Client: The target is a bacterial four helix bundle protein: MAAASSQEIRPPQSEIQNSKLSPEAMKARTKQFALRIIRVVQALPERNRTADVIGRQLLRAGTSVGANYRAACRAKSRADFISKMGTVEEEADEVLYWMELLIESNLVKKEKLESLMAEGHEIVAIIVSSINTARHGPRKN

The starting nanobody is: QLQLVESGGGLVQAGGSMRLSCAASRNTYYYVVGWHRQAPGKQRELVAKIIGDFKTYADSVKGRFTISRDNTKNTVYLQMNSLKVEDTAVYYCAAFNPSTGELYWGQGTQVTVSS

In silico complex, binder last:
Amino acid sequence: MAAASSQEIRPPQSEIQNSKLSPEAMKARTKQFALRIIRVVQALPERNRTADVIGRQLLRAGTSVGANYRAACRAKSRADFISKMGTVEEEADEVLYWMELLIESNLVKKEKLESLMAEGHEIVAIIVSSINTARHGPRKN
Amino acid sequence: QLQLVESGGGLVQAGGSMRLSCAASRNTYYYVVGWHRQAPGKQRELVAKIIGDFKTYADSVKGRFTISRDNTKNTVYLQMNSLKVEDTAVYYCAAFNPSTGELYWGQGTQVTVSS
């Protein structure tokens, strides 16, 4: 089907129609990411020691991204926010690592994880951008 | 703000190779950077994209095209091998910032594959 390979980065649009990702949208996005990770883990080969070990690590990290993001949204200061978002970044990057191991160990075909890995990379980019904004944005104190 | 300049297009015979370059005015490691193409009378389509070092390709170009980046030059490349007449198009570089929703396009470079 042409739609699968014609999925562009984004449709061409005027630059004035930019939309910024809200905290509520990001909470929902990271929850869906976690649910997709859960499905990957559920599909791993049974009675396979390597799949079991990697799967547990992937499950912990993948569900922690959204949980820690929610904690960061409740930060009590700019410094606390930056620290908590650093944890989100670490968990998101760790998820990518475990997925790379699943592919490179031949436990999961690359094609099955491509869209999820792309989403994980986008999540990392959003988190890094948020940290940079917090570090270099207007100072109140 | 972000400027993208494509280069490397031209005329090539079928079966040949060509490398396109997309030079950015600043680092795009955390952008989704992609190559799109638009053939005469057709809709623009995604050919390949890269975020960080993670790459994806349209089915029509898998095994023939390779996207890559050189962060020291803020440049993303598209290596096109085993070119076919149907690859004839204007190729556009695009960069999408997933945190802001901003999308930037280059002006395009013509690739013409003759039989």
């Amino acid at each position: 089907m042409a739609a699968a390979s014609s999925q562009e980065i984004r449709p061409p649009q005027s630059e004035i129609q930019n939309s910024k990702l809200s905290p509520e949208a990001m909470k929902a996005r990271t929850k869906q990411f976690a649910l997709r990770i859960i499905r990957v883990v559920q599909a791993l080969p049974e009675r396979n020691r390597t799949a079991d070990v990697i799967g547990r690590q992937l499950l912990r990290a993948g569900t922690s991204v959204g949980a820690n993001y929610r904690a960061a949204c409740r930060a009590k200061s700019r410094a606390d926010f930056i620290s908590k978002m650093g944890t989100v970044e670490e968990e998101a990057d760790e998820v990518l690592y475990w997925m790379e191991l699943l592919i490179e160990s031949n436990l999961v075909k690359k094609e099955k994880l491509e869209s999820l890995m792309a989403e994980g990379h986008e999540i990392v980019a959003i988190i890094v951008s948020s940290i940079n904004t917090a570090r270099h944005g207007p100072r109140k104190n | 703000q972000l400027q993208l300049v494509e280069s490397g297009g031209g005329l090539v015979q079928a079966g040949g190779s060509m490398r396109l370059s997309c030079a950015a005015s600043r680092n795009t490691y955390y952008y989704v950077v992609g190559w799109h193409r638009q053939a005469p009378g057709k809709q623009r389509e995604l050919v390949a994209k890269i975020i960080g070092d993670f790459k994806t390709y349209a089915d029509s170009v898998k095994g023939r095209f390779t996207i890559s980046r050189d962060n020291t030059k803020n440049t993303v490349y598209l290596q096109m091998n085993s070119l076919k007449v149907e690859d004839t198009a204007v190729y556009y570089c695009a960069a999408f910032n997933p945190s802001t929703g901003e999308l930037y396009w280059g002006q395009g470079t013509q690739v013409t594959v003759s039989s």

Consultant: All structures and binding changes here are a computational model's predictions, not observations.

Client: Numbering sequentially along each chain, what does the nanobody substitution F54L do?

Consultant: F54, in CDR2, lies against the target's helical residues E114, M117, A118 and H121. The mutant ranks far below the start, and the model cannot place it reliably. Leucine probably cannot replace the ring's broad, flat surface.

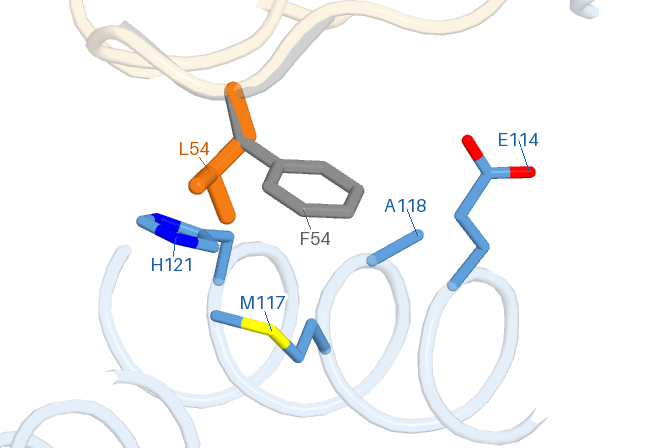
F54L is overlaid on the earlier pose, with the old side chain gray, the new one orange, and target E114, M117, A118 and H121 blue. Here and below, any dashes link polar atoms that lie close in one sampled model; the description keeps to bonds found in a majority of the models.

Client: What about F96W with P98H?

Consultant: In CDR3, F96 has no stable target contact, while P98 rests on target E122 and I126. The pair gives a large predicted loss, with no dependable binding arrangement. Losing proline's fit or rigidity may matter, but neither substitution is isolated.

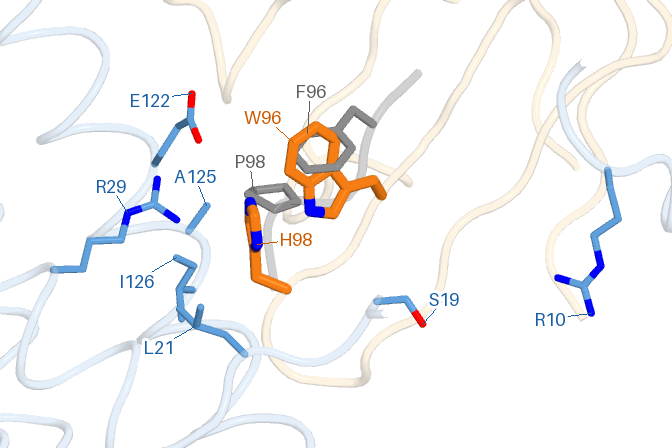
F96W and P98H are shown with target residues including R10, E122 and I126.

Client: And F96Y alone?

Consultant: Replacing that unengaged phenylalanine ranks higher, so this mutant becomes the incumbent, the design that subsequent substitutions build on. Y96 packs against target R10, perhaps because a ring with a polar tip suits an arginine neighbor.

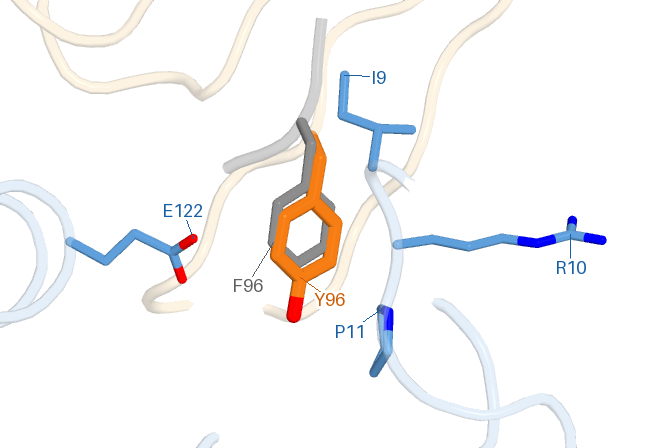
F96Y is shown with target I9, R10, P11 and E122.

Client: How do V33A and A94Y fare together?

Consultant: V33 in CDR1 and A94 in CDR3 each just graze target I9. The mutant scores far below the incumbent, and its placement is uncertain. Such faint contacts don't explain that; the size changes might disturb the nanobody's own packing.

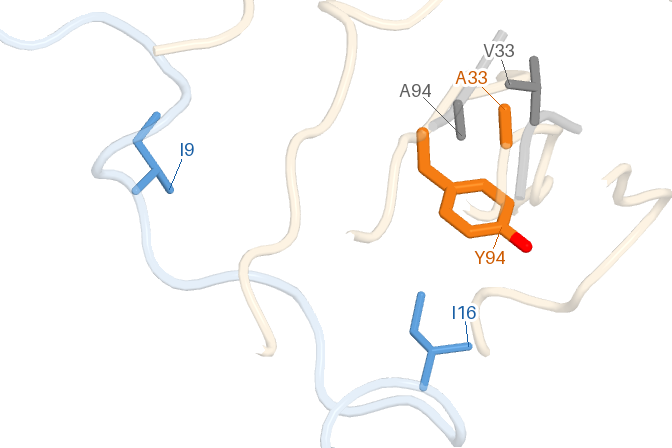
V33A and A94Y appear with target I9 and I16.

Client: What happens with Y96K?

Consultant: It replaces the tyrosine lying against target R10, and predicted affinity is lower. The nanobody shifts and K96 finds no lasting partner, so the ring's packing seems to be lost without compensation.

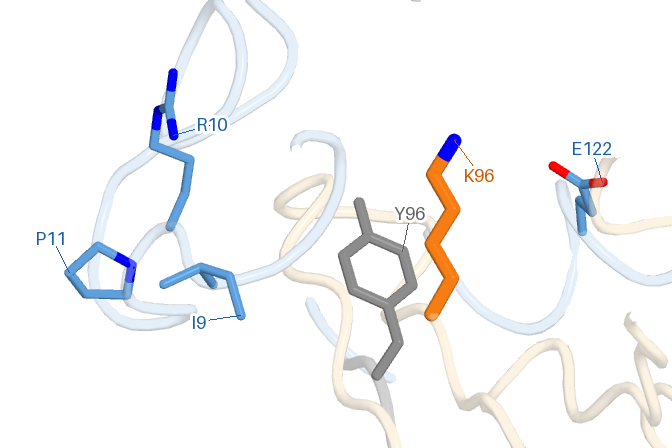
Y96K is drawn with target I9, R10, P11 and E122.

Client: And Y96R?

Consultant: This also replaces the tyrosine on target R10. It scores above the incumbent and takes its place. The nanobody moves and its S99 leaves target I126, but R96 forms a salt bridge with target E122. Given lysine's result, charge alone seems insufficient; arginine's longer reach and forked tip probably matter.

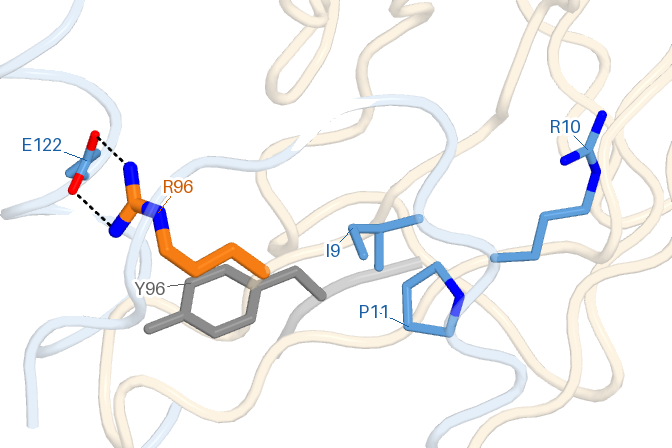
Y96R is drawn with target I9, R10, P11 and E122.

Client: What does T100Q do?

Consultant: T100, in CDR3, brushes the target's loop residues S19 and K20. The ranking is essentially unchanged, and T100 stays. Glutamine touches them just as lightly, although binder S99 regains target I126. This side chain appears to contribute little.

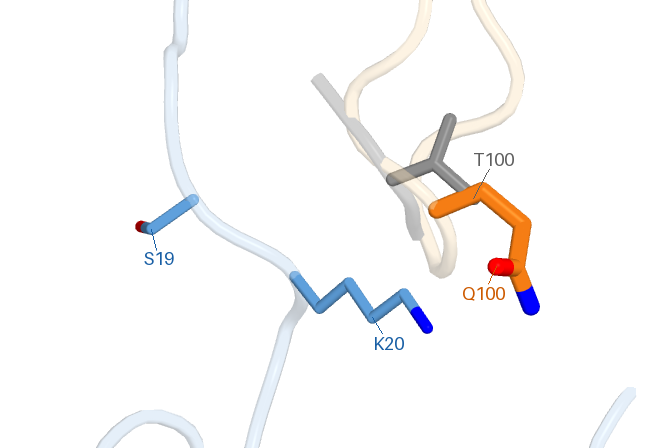
T100Q appears with target S19 and K20.

Client: How about F54R?

Consultant: It swaps out the ring covering target E114, M117, A118 and H121. By the model, the mutant is far less likely to bind, and no trustworthy complex emerges. Despite the acidic E114, this patch apparently favors nonpolar packing over a flexible, charged chain.

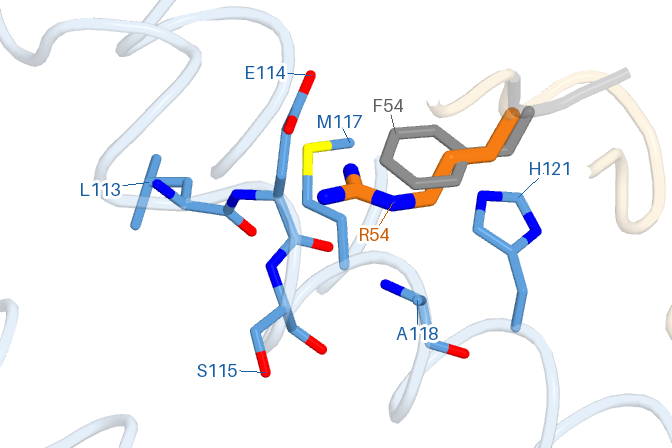
F54R is overlaid on the earlier pose, with target residues including E114, M117, A118 and H121.

Client: And F54T with L103V?

Consultant: F54 covers that same patch, and L103 in CDR3 skims target E15. This is a predicted loss. T54 packs against M117 and A118 and hydrogen-bonds to H121, while V103 makes no consistent contact. In the shifted complex, binder I51 gains target A118 and binder S99 gains target I126. However, binder positions 54 and 56 both lose target E114, and binder D53 nears the like-charged target E100. Lost packing and repulsion may outweigh the gains, though the two substitutions' effects cannot be separated.

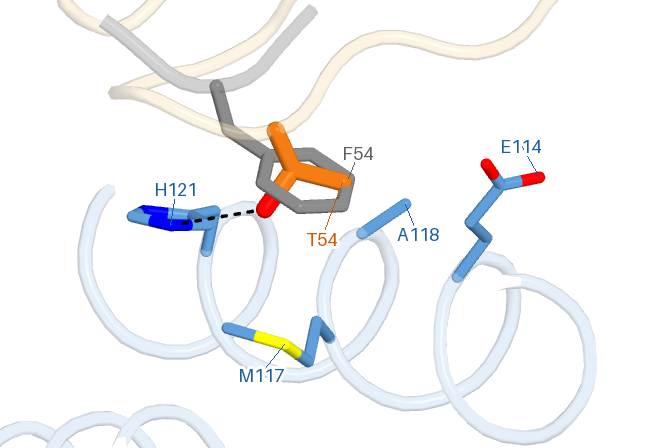
F54T is shown with target E114, M117, A118 and H121.

Client: What comes of Y30N?

Consultant: Y30, in CDR1, sits on target A125 and V128. Predicted affinity is much lower. Asparagine scarcely reaches either, which suggests that this nonpolar stretch of helix needs a large side chain to cover it.

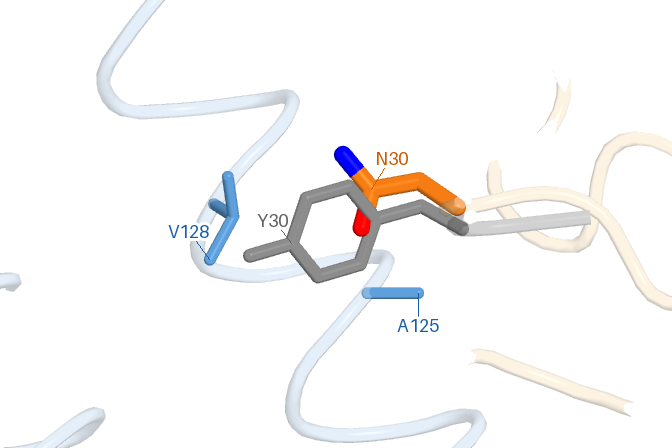
Y30N appears with target A125 and V128.

Client: And E102I?

Consultant: E102, in CDR3, has no regular partner on the target. The mutant scores about level with the incumbent and is not kept. The nanobody shifts and I102 meets target N18, but a nonpolar contact with a polar loop residue probably adds little.

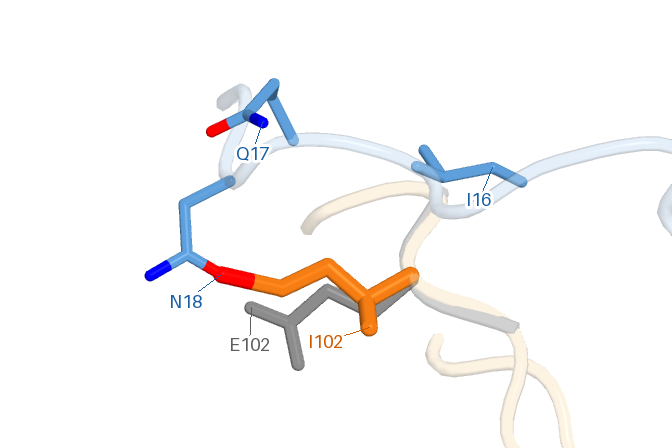
E102I is drawn with target I16, Q17 and N18.

Client: What about T56K?

Consultant: T56, in CDR2, leans on target E114. The mutant ranks lower. K56 only grazes target E114 and S115, and as the nanobody repositions, its K62 forms a salt bridge with E114. Threonine's compact fit may be worth more than that charge pair.

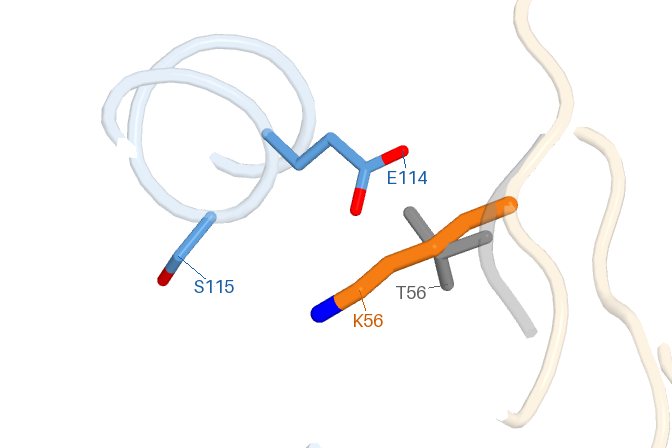
T56K is shown with target E114 and S115.

Client: How does F54M compare?

Consultant: Methionine replaces the ring on target E114, M117, A118 and H121, and the result is a predicted loss. M54 keeps those contacts except A118, while the complex shifts and binder T56 loses E114. With leucine's result, this suggests that shape matters as well as hydrophobicity.

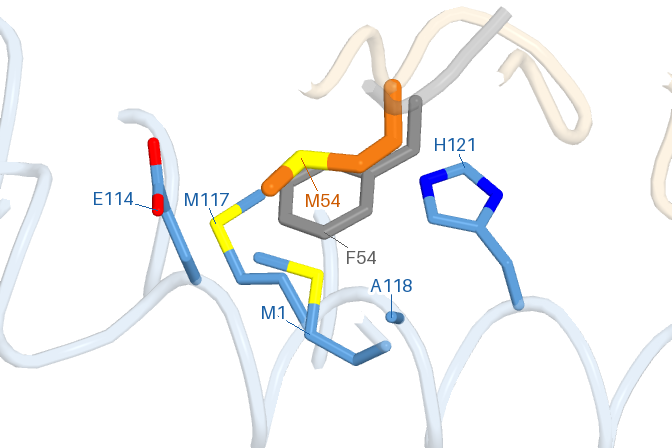
F54M appears with target residues including E114, M117, A118 and H121.

Client: And F54E with R96K?

Consultant: These replace the ring on that patch and the arginine paired with target E122. The mutant ranks far lower, and the model settles on no reliable placement. Glutamate may repel target E114, and lysine may miss the salt bridge, but their shares are unknown.

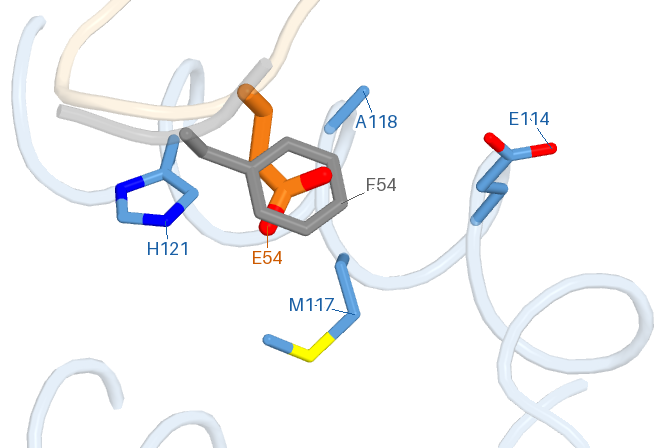
F54E is drawn with target E114, M117, A118 and H121.

Client: What about G52R with L103T?

Consultant: G52, in CDR2, has no persistent contact, and L103 lightly touches target E15. The pair brings a predicted gain and becomes the incumbent. R52 forms a salt bridge with target D93, hydrogen-bonds to H121 and packs against H121 and V124. The nanobody shifts, its I51 loses target E122, and T103 holds no steady contact. Arginine's new interactions are the likelier cause, although no mutant isolates them.

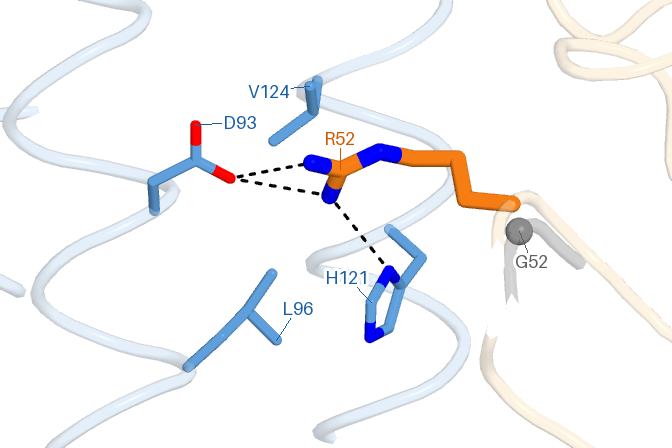
G52R is shown with target D93, L96, H121 and V124.

Client: Which design ranks highest overall?

Consultant: The one carrying G52R, F96R and L103T, which scores far above the start and has a confidently predicted interface: QLQLVESGGGLVQAGGSMRLSCAASRNTYYYVVGWHRQAPGKQRELVAKIIRDFKTYADSVKGRFTISRDNTKNTVYLQMNSLKVEDTAVYYCAARNPSTGETYWGQGTQVTVSS

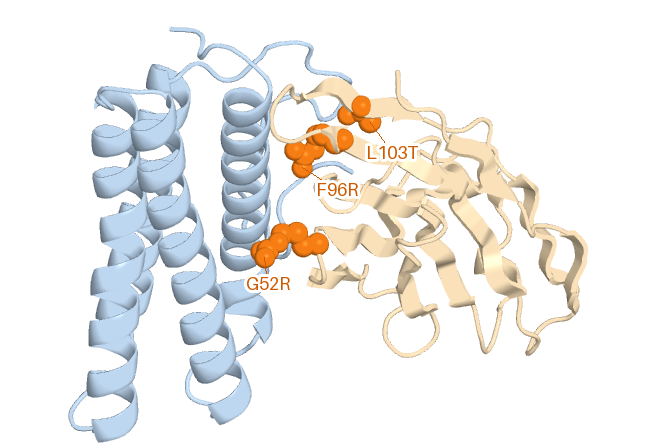
The whole final complex shows the target in pale blue and the binder in pale orange, with the side chains changed by G52R, F96R and L103T as orange spheres.

Client: So what does this target want from a binder?

Consultant: The predictions favor aromatic cover along its helical surface, with binder F54 on target E114, M117, A118 and H121, and binder Y30 on target A125 and V128. They also favor arginines that reach acidic residues: binder R96 to target E122 and, probably, binder R52 to target D93.

Around these, the binder's V32, I51, T56 and P98 supply close packing. Its S99 and T100 make backbone hydrogen bonds to target L21 and S19 respectively, and S99 also hydrogen-bonds to target S129. Binder positions 100 and 102 appear tolerant of the changes tried.

The predictions argue against nonaromatic replacements at binder position 54, a small polar residue at 30, and lysine at 56 or 96. They also disfavor F96W with P98H and V33A with A94Y, each judged only as a pair.